Mutating a minibinder against a Bordetella ansorpii Zn-ribbon protein

A tryptophan on a helix stands out among the many aromatic residues at this binding site. It belongs to the target, a predicted nucleic-acid-binding protein containing a Zn-ribbon, from Bordetella ansorpii. Every structure and binding effect here is computed rather than measured.

Target sequence: MSYDKPMPLIDVWNRPFWEACREGRLIAQKCLQSGEVWFPPAPISPVSRTEQWEWVHLSGMGRVASWVVFHKGYFKGFSAELPYVVAQIDLQEGPSLLSNLIDVEASEITTGMPVEVVFQNAAEGMLIPCFKKRKDAA

Starting 70-residue minibinder: GVYDNILPFPDGRALELLVRQDKRTGDWEARLVFLYEENGRPREKPVYLRAKTNDELTAMIERSVDDFLQ

Predicted starting complex, target first:
Amino acid sequence: MSYDKPMPLIDVWNRPFWEACREGRLIAQKCLQSGEVWFPPAPISPVSRTEQWEWVHLSGMGRVASWVVFHKGYFKGFSAELPYVVAQIDLQEGPSLLSNLIDVEASEITTGMPVEVVFQNAAEGMLIPCFKKRKDAA
Amino acid sequence: GVYDNILPFPDGRALELLVRQDKRTGDWEARLVFLYEENGRPREKPVYLRAKTNDELTAMIERSVDDFLQ
Repeated sequence: MSYDKPMPLIDVWNRPFWEACREGRLIAQKCLQSGEVWFPPAPISPVSRTEQWEWVHLSGMGRVASWVVFHKGYFKGFSAELPYVVAQIDLQEGPSLLSNLIDVEASEITTGMPVEVVFQNAAEGMLIPCFKKRKDAA
Repeated sequence: GVYDNILPFPDGRALELLVRQDKRTGDWEARLVFLYEENGRPREKPVYLRAKTNDELTAMIERSVDDFLQ
């Protein structure tokens, strides 16, 4: 099957994130001054407003903060996956990101539901982070 | 998946979507910002929605998207 969904726009700041995804790893920037981990990738810390930050590995674990279940194919590449779930995931390390929940019935979804990252194949060898329900995370 | 809160439409327009549940009231809230171009310039159309349930909010979101894409 071909990958018809939009590919992420890669820039100088987020490229390390996408390269880590190719290896099945989720990473984010951590402010060396405040200790805050943030997303999306950016040139400076949103708290300290300095370049004093480092990449850190994330566990891939989080909880559902919110979600929407789309029943129509509004977005390119999702028509065969209806209904599909767009969710905001609060990661264990602090940042939030918007992603898809997969392998879940809409009726199972609740606020605070534990989830873990799963990397899906995309075009050009890219892996896209999505999330699935976590029962007893390792 | 979309990783910067922006969901692209096939025609090049987009939706910035933020959904949350107010912990105090239990209400579901959404901020939709439709992104498009007019006369070569970027434009935004914000829509704010609130509902008692996720199902109701989802229906309102889909109606707003239908209206925008019309």

Each variant is made from the running best, initially the starting design, and compared with it. Residues are the binder's unless marked as the target's.

1. True or false: the Asn5Gln and Pro10Asp variant would outperform the running best. Prediction: False, the two would tie. Loop position 5 only grazes the target either way. Asp10 adds packing and a hydrogen bond to the backbone of target Lys76, with no evident net benefit. The starting design stays.

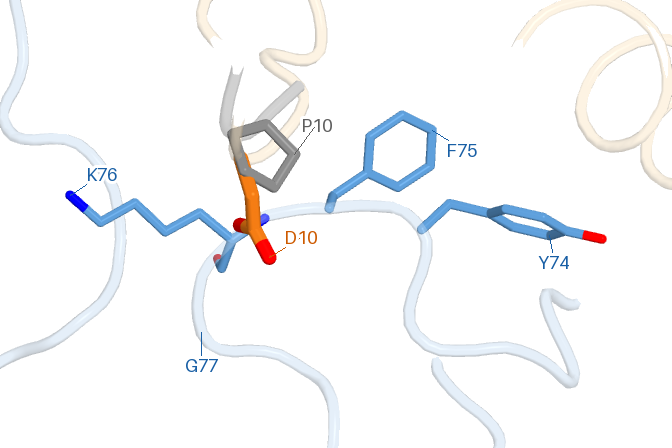
Pro10Asp near target Tyr74, Phe75 and Lys76, with the old side chain gray, the new one orange and target residues blue. Here and below, any dashes link polar atoms that lie close in one sampled model; the text counts only contacts that most of the models share.

2. Do Tyr3Glu and Asn54Ser strengthen or weaken the complex? Prediction: They weaken it greatly. In the N-terminal loop, Tyr3 rests against target Trp18, Ile128 and Pro129, whereas charged Glu3 finds no lasting partner. On the helix, the shorter Ser54 loses the hydrogen bonds to target Trp67. Either loss could matter.

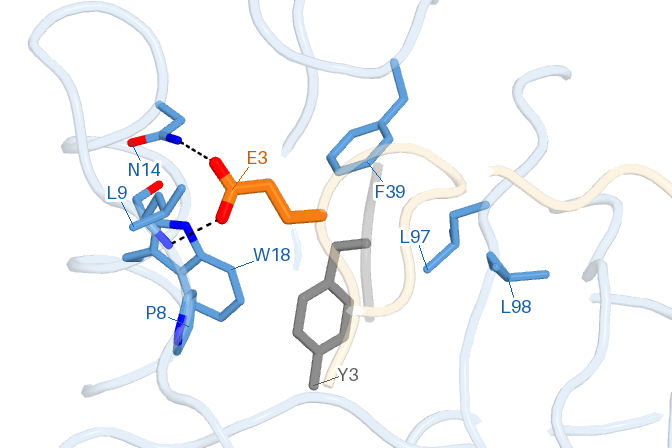
Tyr3Glu with target Pro8, Trp18, Phe39 and Leu98.

3. Could Leu15Tyr and Val19Ile cost the binder some of its grip? Prediction: Yes, the grip loosens sharply. On the second strand, Leu15 meets target Phe75, and Val19 meets target Ser66 and Val68. Larger side chains may crowd this face, but the variant cannot be placed reliably, so the cause is uncertain.

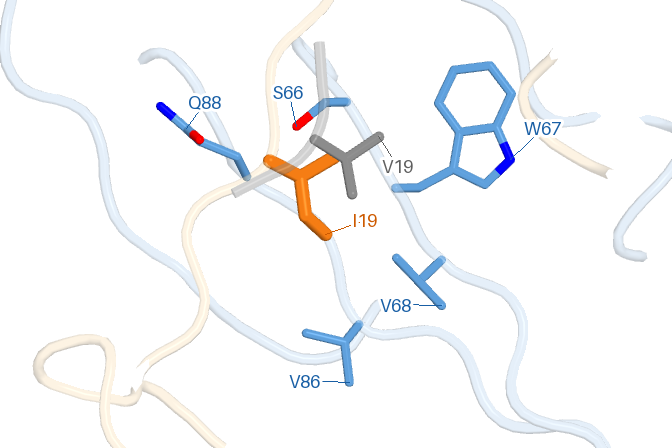
Val19Ile with target Ser66, Trp67 and Val68.

4. Do Leu7Phe and Glu62Trp make this a weaker binder? Prediction: Yes, much weaker. Leu7, on the first strand, touches target Phe70 and Phe75, while helix residue Glu62 hydrogen-bonds to target His71 and Lys72. Tryptophan cannot accept hydrogen bonds as glutamate does, though the new model is too uncertain to show what happens.

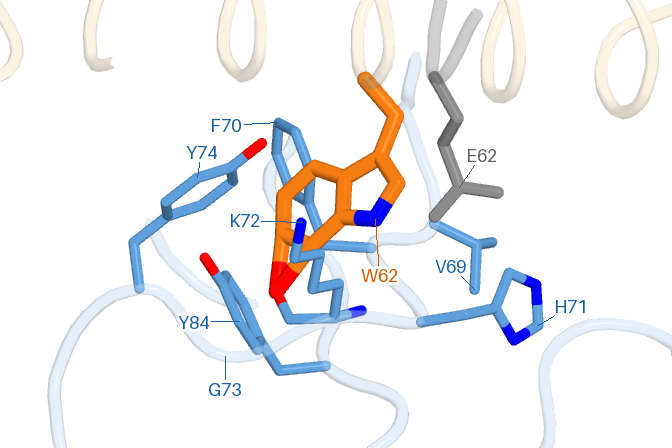
Glu62Trp with target Phe70, His71, Lys72 and Tyr74.

5. Does the binder bind better with Asp4Leu and Ile6Lys? Prediction: Yes, better. Loop residue Asp4 has no stable contact, but Leu4 nestles against target Asn14, Phe17, Trp18 and Pro41, and the three residues before it form new hydrogen bonds. Position 6 stays unengaged, so covering this largely nonpolar patch is the likelier explanation, although neither mutation is tested alone. Both carry forward.

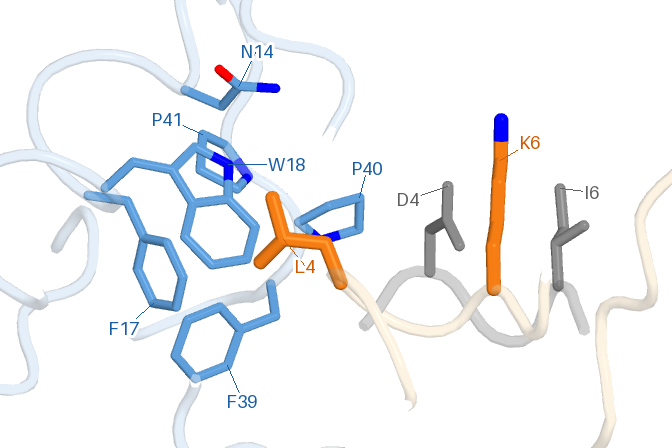
Asp4Leu and Ile6Lys with target Asn14, Phe17, Trp18 and Pro41.

6. Is the Val2Leu and Leu7Tyr variant expected to strengthen or weaken binding? Prediction: To weaken it greatly. Leu2 gives up valine's contacts with target Val86, Leu98 and Asn100. Tyr7 hydrogen-bonds to target Tyr84 but leaves target Val86. Tyr3 and Leu4 also lose contacts, suggesting that the added bulk unsettles the loop.

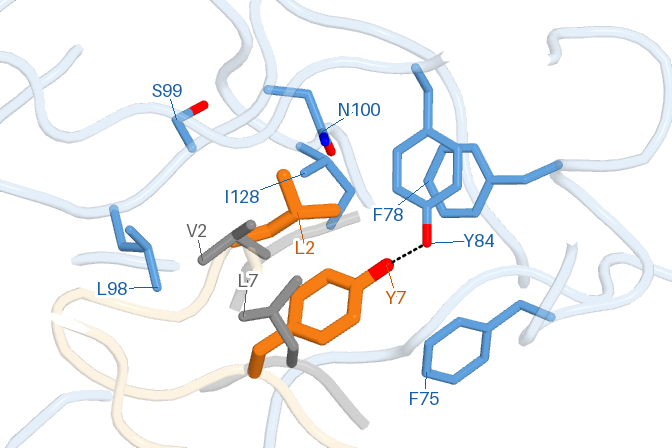
Val2Leu and Leu7Tyr with target Phe75, Tyr84, Ser99 and Ile128.

7. True or false: the Val2Ile and Leu7Trp variant would outperform the running best. Prediction: False, it would fall far short. Trp7 keeps leucine's partners and adds target Phe70, but Ile2 leaves the target's Leu98 strand for its Pro6, Met7, Pro8 and Ile128. The loop rearranges, and its new backbone bonds apparently do not compensate.

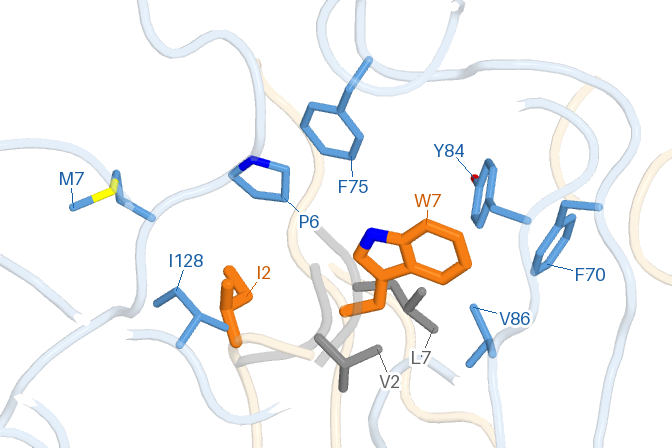
Val2Ile and Leu7Trp with target Pro6, Phe70, Phe75 and Ile128.

8. Do Leu7Pro and Phe9Leu strengthen or weaken the complex? Prediction: They weaken it severely. Pro7 trades target Phe75, Tyr84 and Val86 for target Leu98, and Leu9 loses most of phenylalanine's contact with target Tyr74 and Phe75. Proline, lacking a backbone NH, may also distort the first strand.

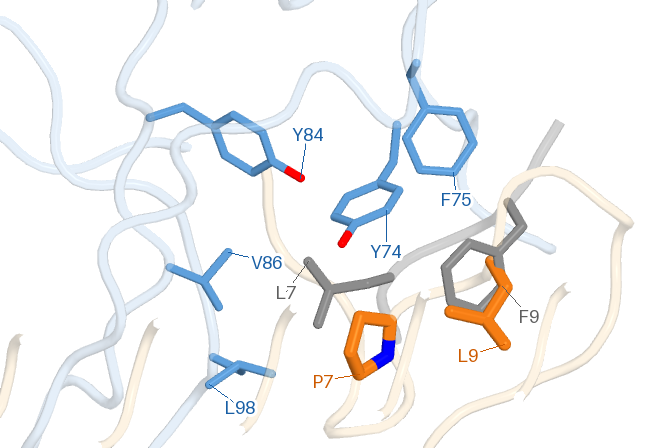
Leu7Pro and Phe9Leu with target Tyr74, Phe75, Val86 and Leu98.

9. Could Tyr3Ala and Pro10Asp cost the binder some grip? Prediction: Yes, the grip loosens. Tyr3 spans target Pro6, Met7, Pro8, Trp18 and Ile128, while little Ala3 merely brushes target Leu98. Position 10 still meets target Lys76, and Pro10Asp appeared in the earlier tie, so the missing ring is the likelier cause.

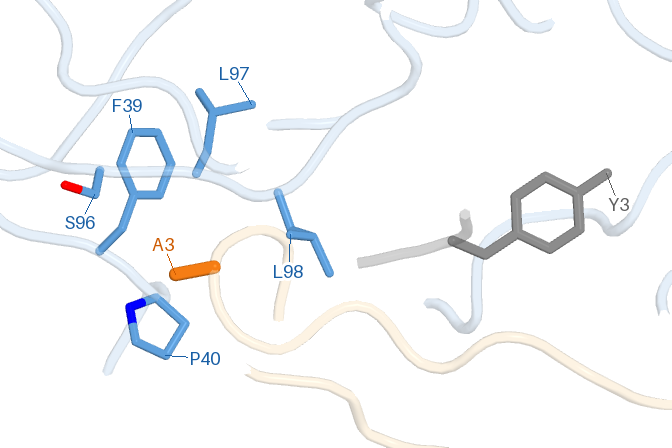
Tyr3Ala near target Phe39 and Leu98, with the old binder laid onto the new pose.

10. Do Leu18Pro and Glu62Ser make this a weaker binder? Prediction: Yes, weaker. Ser62 retains a bond from its backbone to target Tyr74, but loses glutamate's packing and its bonds to the backbone of target His71 and Lys72. Leu18 hardly meets the target, though proline there could disturb the second strand.

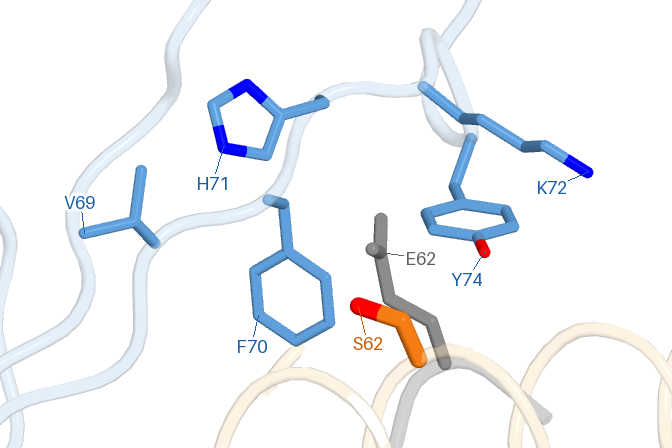
Glu62Ser with target Phe70, His71, Lys72 and Tyr74.

11. Does the binder bind better with Asn54His and Thr58Asn? Prediction: Yes, better. His54 preserves the packing and backbone bond with target Trp67. Asn58, a helical turn away, still touches target Val68 and adds a hydrogen bond to the backbone of target Val69. Its longer polar side chain may suit this strand, but the two effects cannot be separated. Both join the running best.

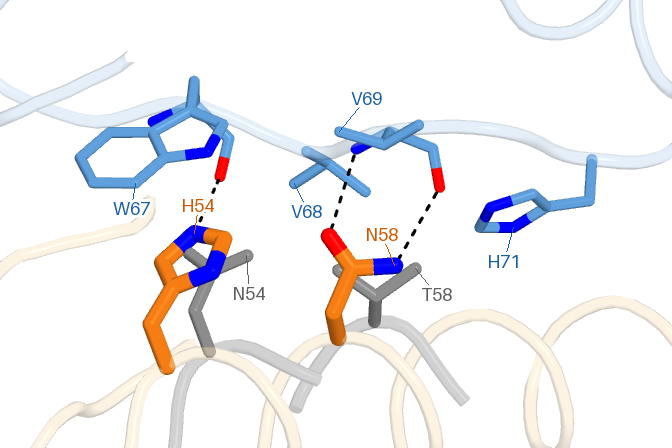
Thr58Asn and Asn54His with target Trp67, Val68 and Val69.

12. Is the Leu17Tyr and Glu62Leu variant expected to strengthen or weaken binding? Prediction: To weaken it greatly. From the second strand, Tyr17 gains target Val86 and Leu98. However, nonpolar Leu62 cannot keep the hydrogen bonds to target His71, and Trp28 parts from target Trp67. These losses may outweigh the gains.

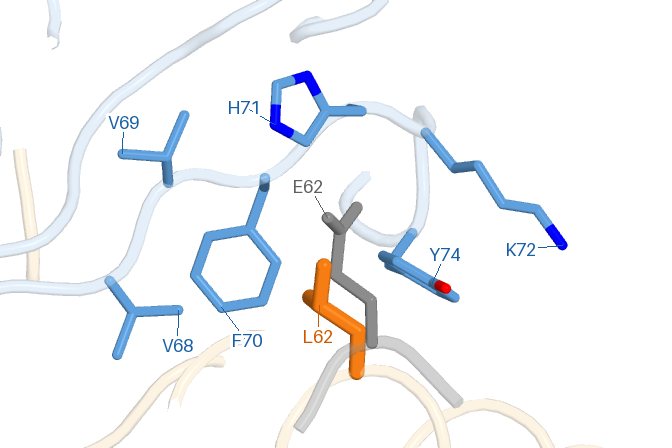
Glu62Leu with target Val68, Phe70 and His71.

13. True or false: the Leu4Met and Glu62Tyr variant would outperform the running best. Prediction: False, it would underperform. Met4 contacts target Phe17 and Trp18 as leucine does. Tyr62 exchanges the hydrogen bonds to target His71 for one to the backbone of target Val69, plausibly a poor trade.

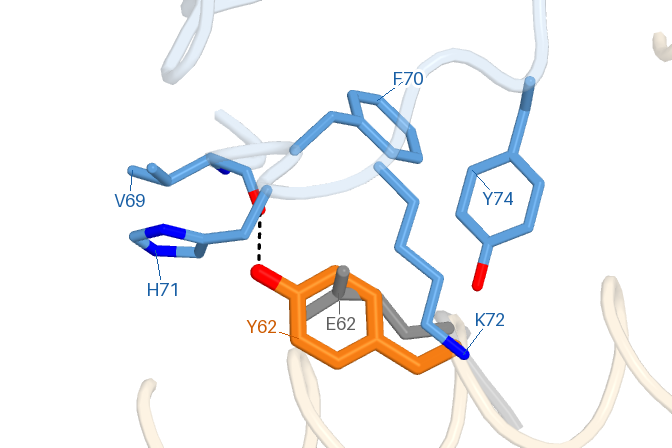
Glu62Tyr with target Val69, Phe70 and His71.

14. Do Pro8Tyr and Glu37Tyr strengthen or weaken the complex? Prediction: They strengthen it. On the first strand, position 8 moves from target Pro6 to target Pro8 and pairs backbone to backbone with target Lys76, perhaps because replacing proline frees an NH. Gly1 gains backbone bonds to target Lys76 and Gly77. Position 37, on the third strand, has no lasting contact either way but could act indirectly. Both mutations are kept.

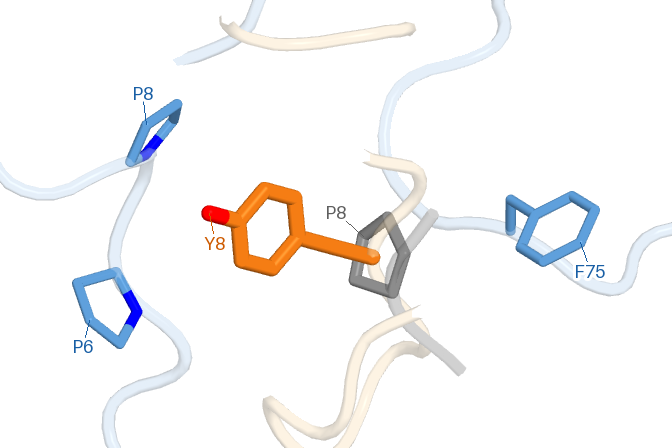
Pro8Tyr with target Pro6, Pro8 and Phe75.

15. Could Ile61Phe and Glu62Gln cost the binder some grip? Prediction: Yes, the grip loosens. Helix position 61 keeps target Val68 and Phe70. Gln62 holds the backbone of target His71, but loses the bond to its side chain and the contact with target Phe70. Lost charge or added bulk could be responsible.

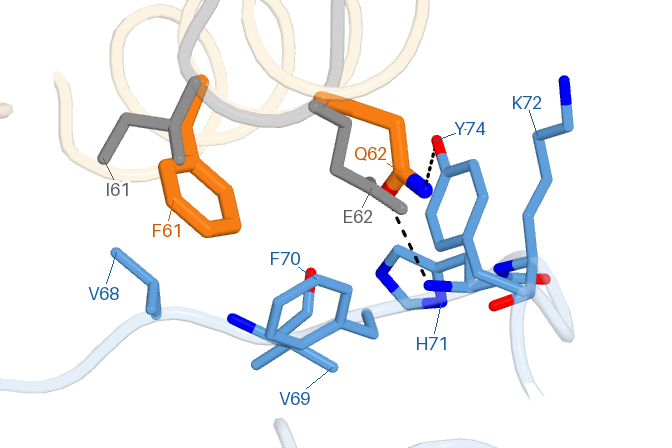
Glu62Gln and Ile61Phe with target Val68, Phe70 and His71.

16. Do Tyr3Leu and Phe9Trp make this a weaker binder? Prediction: Yes, weaker. Leu3 holds none of tyrosine's partners, including target Trp18, Met126 and Ile128, so being hydrophobic seems insufficient here. Leu4 also slips off target Trp18, and Trp9 keeps target Phe75 but loses target Tyr74.

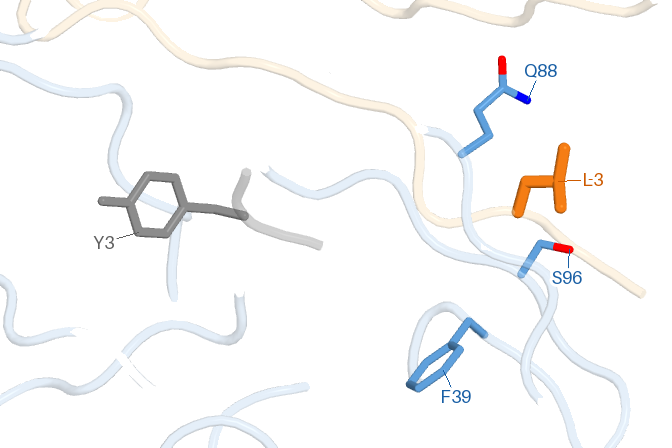
Tyr3Leu near target Phe39, Gln88 and Ser96, with the old binder laid onto the new pose.

17. Does the binder bind better with Tyr3Lys and Leu4Val? Prediction: No, worse. Both positions leave target Trp18, and the binder shifts. Lys3 only skims target Ser96, and Val4 retains just target Phe39. A charged chain and a shorter one probably cover this nonpolar surface poorly.

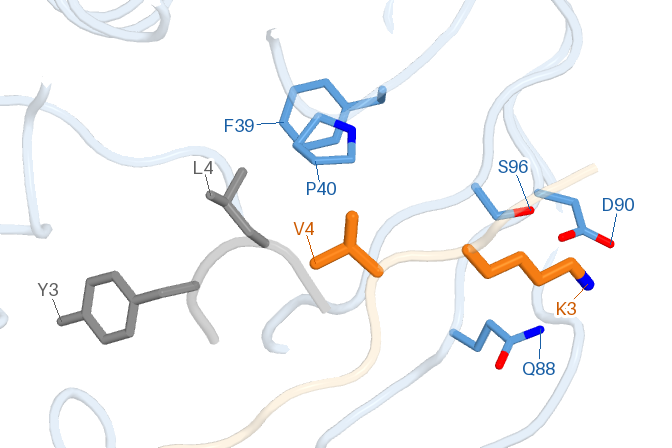
Tyr3Lys and Leu4Val near target Phe39 and Ser96, with the old binder laid onto the new pose.

18. Is the Val2Phe and Val65Tyr variant expected to strengthen or weaken binding? Prediction: To weaken it greatly. On the helix, Tyr65 keeps target Tyr74 and adds target Phe70, but Phe2 loses valine's seat against target Leu98 and Ser99. The binder moves, possibly because one or both rings do not fit.

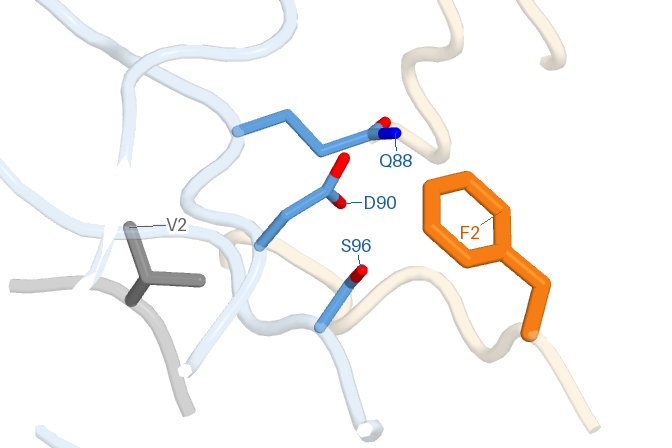
Val2Phe near target Gln88, Asp90 and Ser96, with the old binder laid onto the new pose.

19. True or false: the Tyr3His and Leu4Tyr variant would outperform the running best. Prediction: False, it would underperform. Broad packing around target Trp18 gives way to glancing contact, His3 with target Leu98 and Tyr4 with target Leu97 and Leu98. Both new residues are aromatic, suggesting that fit matters more than simply having a ring.

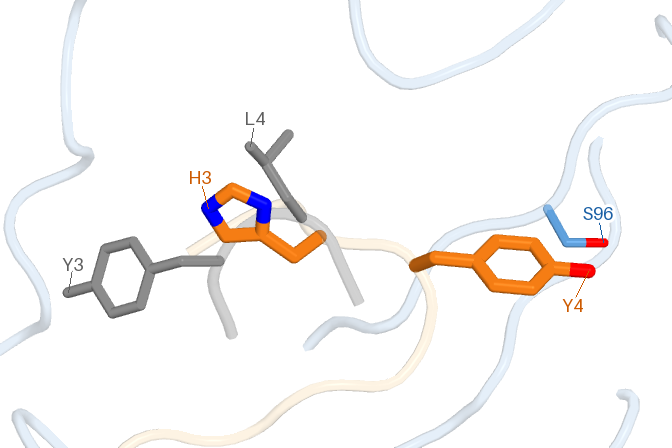
Leu4Tyr and Tyr3His near target Ser96, with the old binder laid onto the new pose.

The overall best is variant 14, which carries Asp4Leu, Ile6Lys, Pro8Tyr, Glu37Tyr, Asn54His and Thr58Asn. It is predicted to bind far better than the start, with a confidently modelled interface.

Final sequence: GVYLNKLYFPDGRALELLVRQDKRTGDWEARLVFLYYENGRPREKPVYLRAKTHDELNAMIERSVDDFLQ

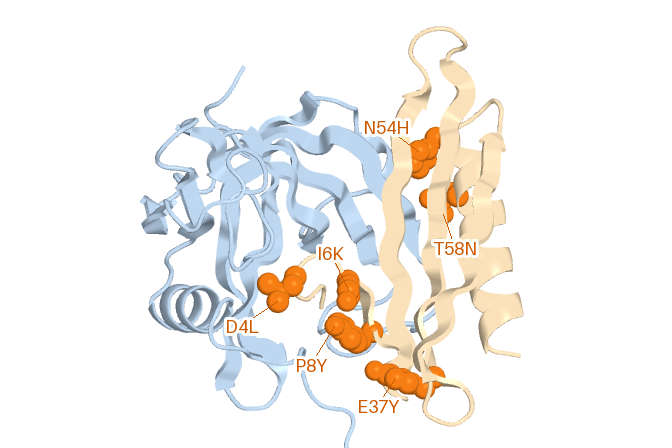
The final complex, with the target pale blue, the binder pale orange and side chains that differ from the start as orange spheres.

What does this target want from a binder? Because the mutations come in pairs, preferences at single positions are inferences. The predictions favor a closely fitted N-terminal loop, with compact Val2 against target Leu98 and Ser99, and aromatic Tyr3 and aliphatic Leu4 around target Trp18. They also favor nonpolar Leu7, Phe9 and Leu15 around target Phe75, and a residue at position 8 whose backbone can pair with target Lys76.

Along the helix, they favor polar side chains that reach the target's backbone: His54 to its Trp67, Asn58 to its Val69 and Glu62 to its His71. Beside these, nonpolar Ile61 and Val65 cover target Phe70 and Tyr74, and Asp66, never varied, forms a salt bridge with target Lys72.

The predictions argue against replacing Tyr3, Leu4, Leu7, Phe9 or Glu62, enlarging Val2, or putting proline into the strands. A bigger side chain that gains contacts locally is not favored when established contacts are lost elsewhere.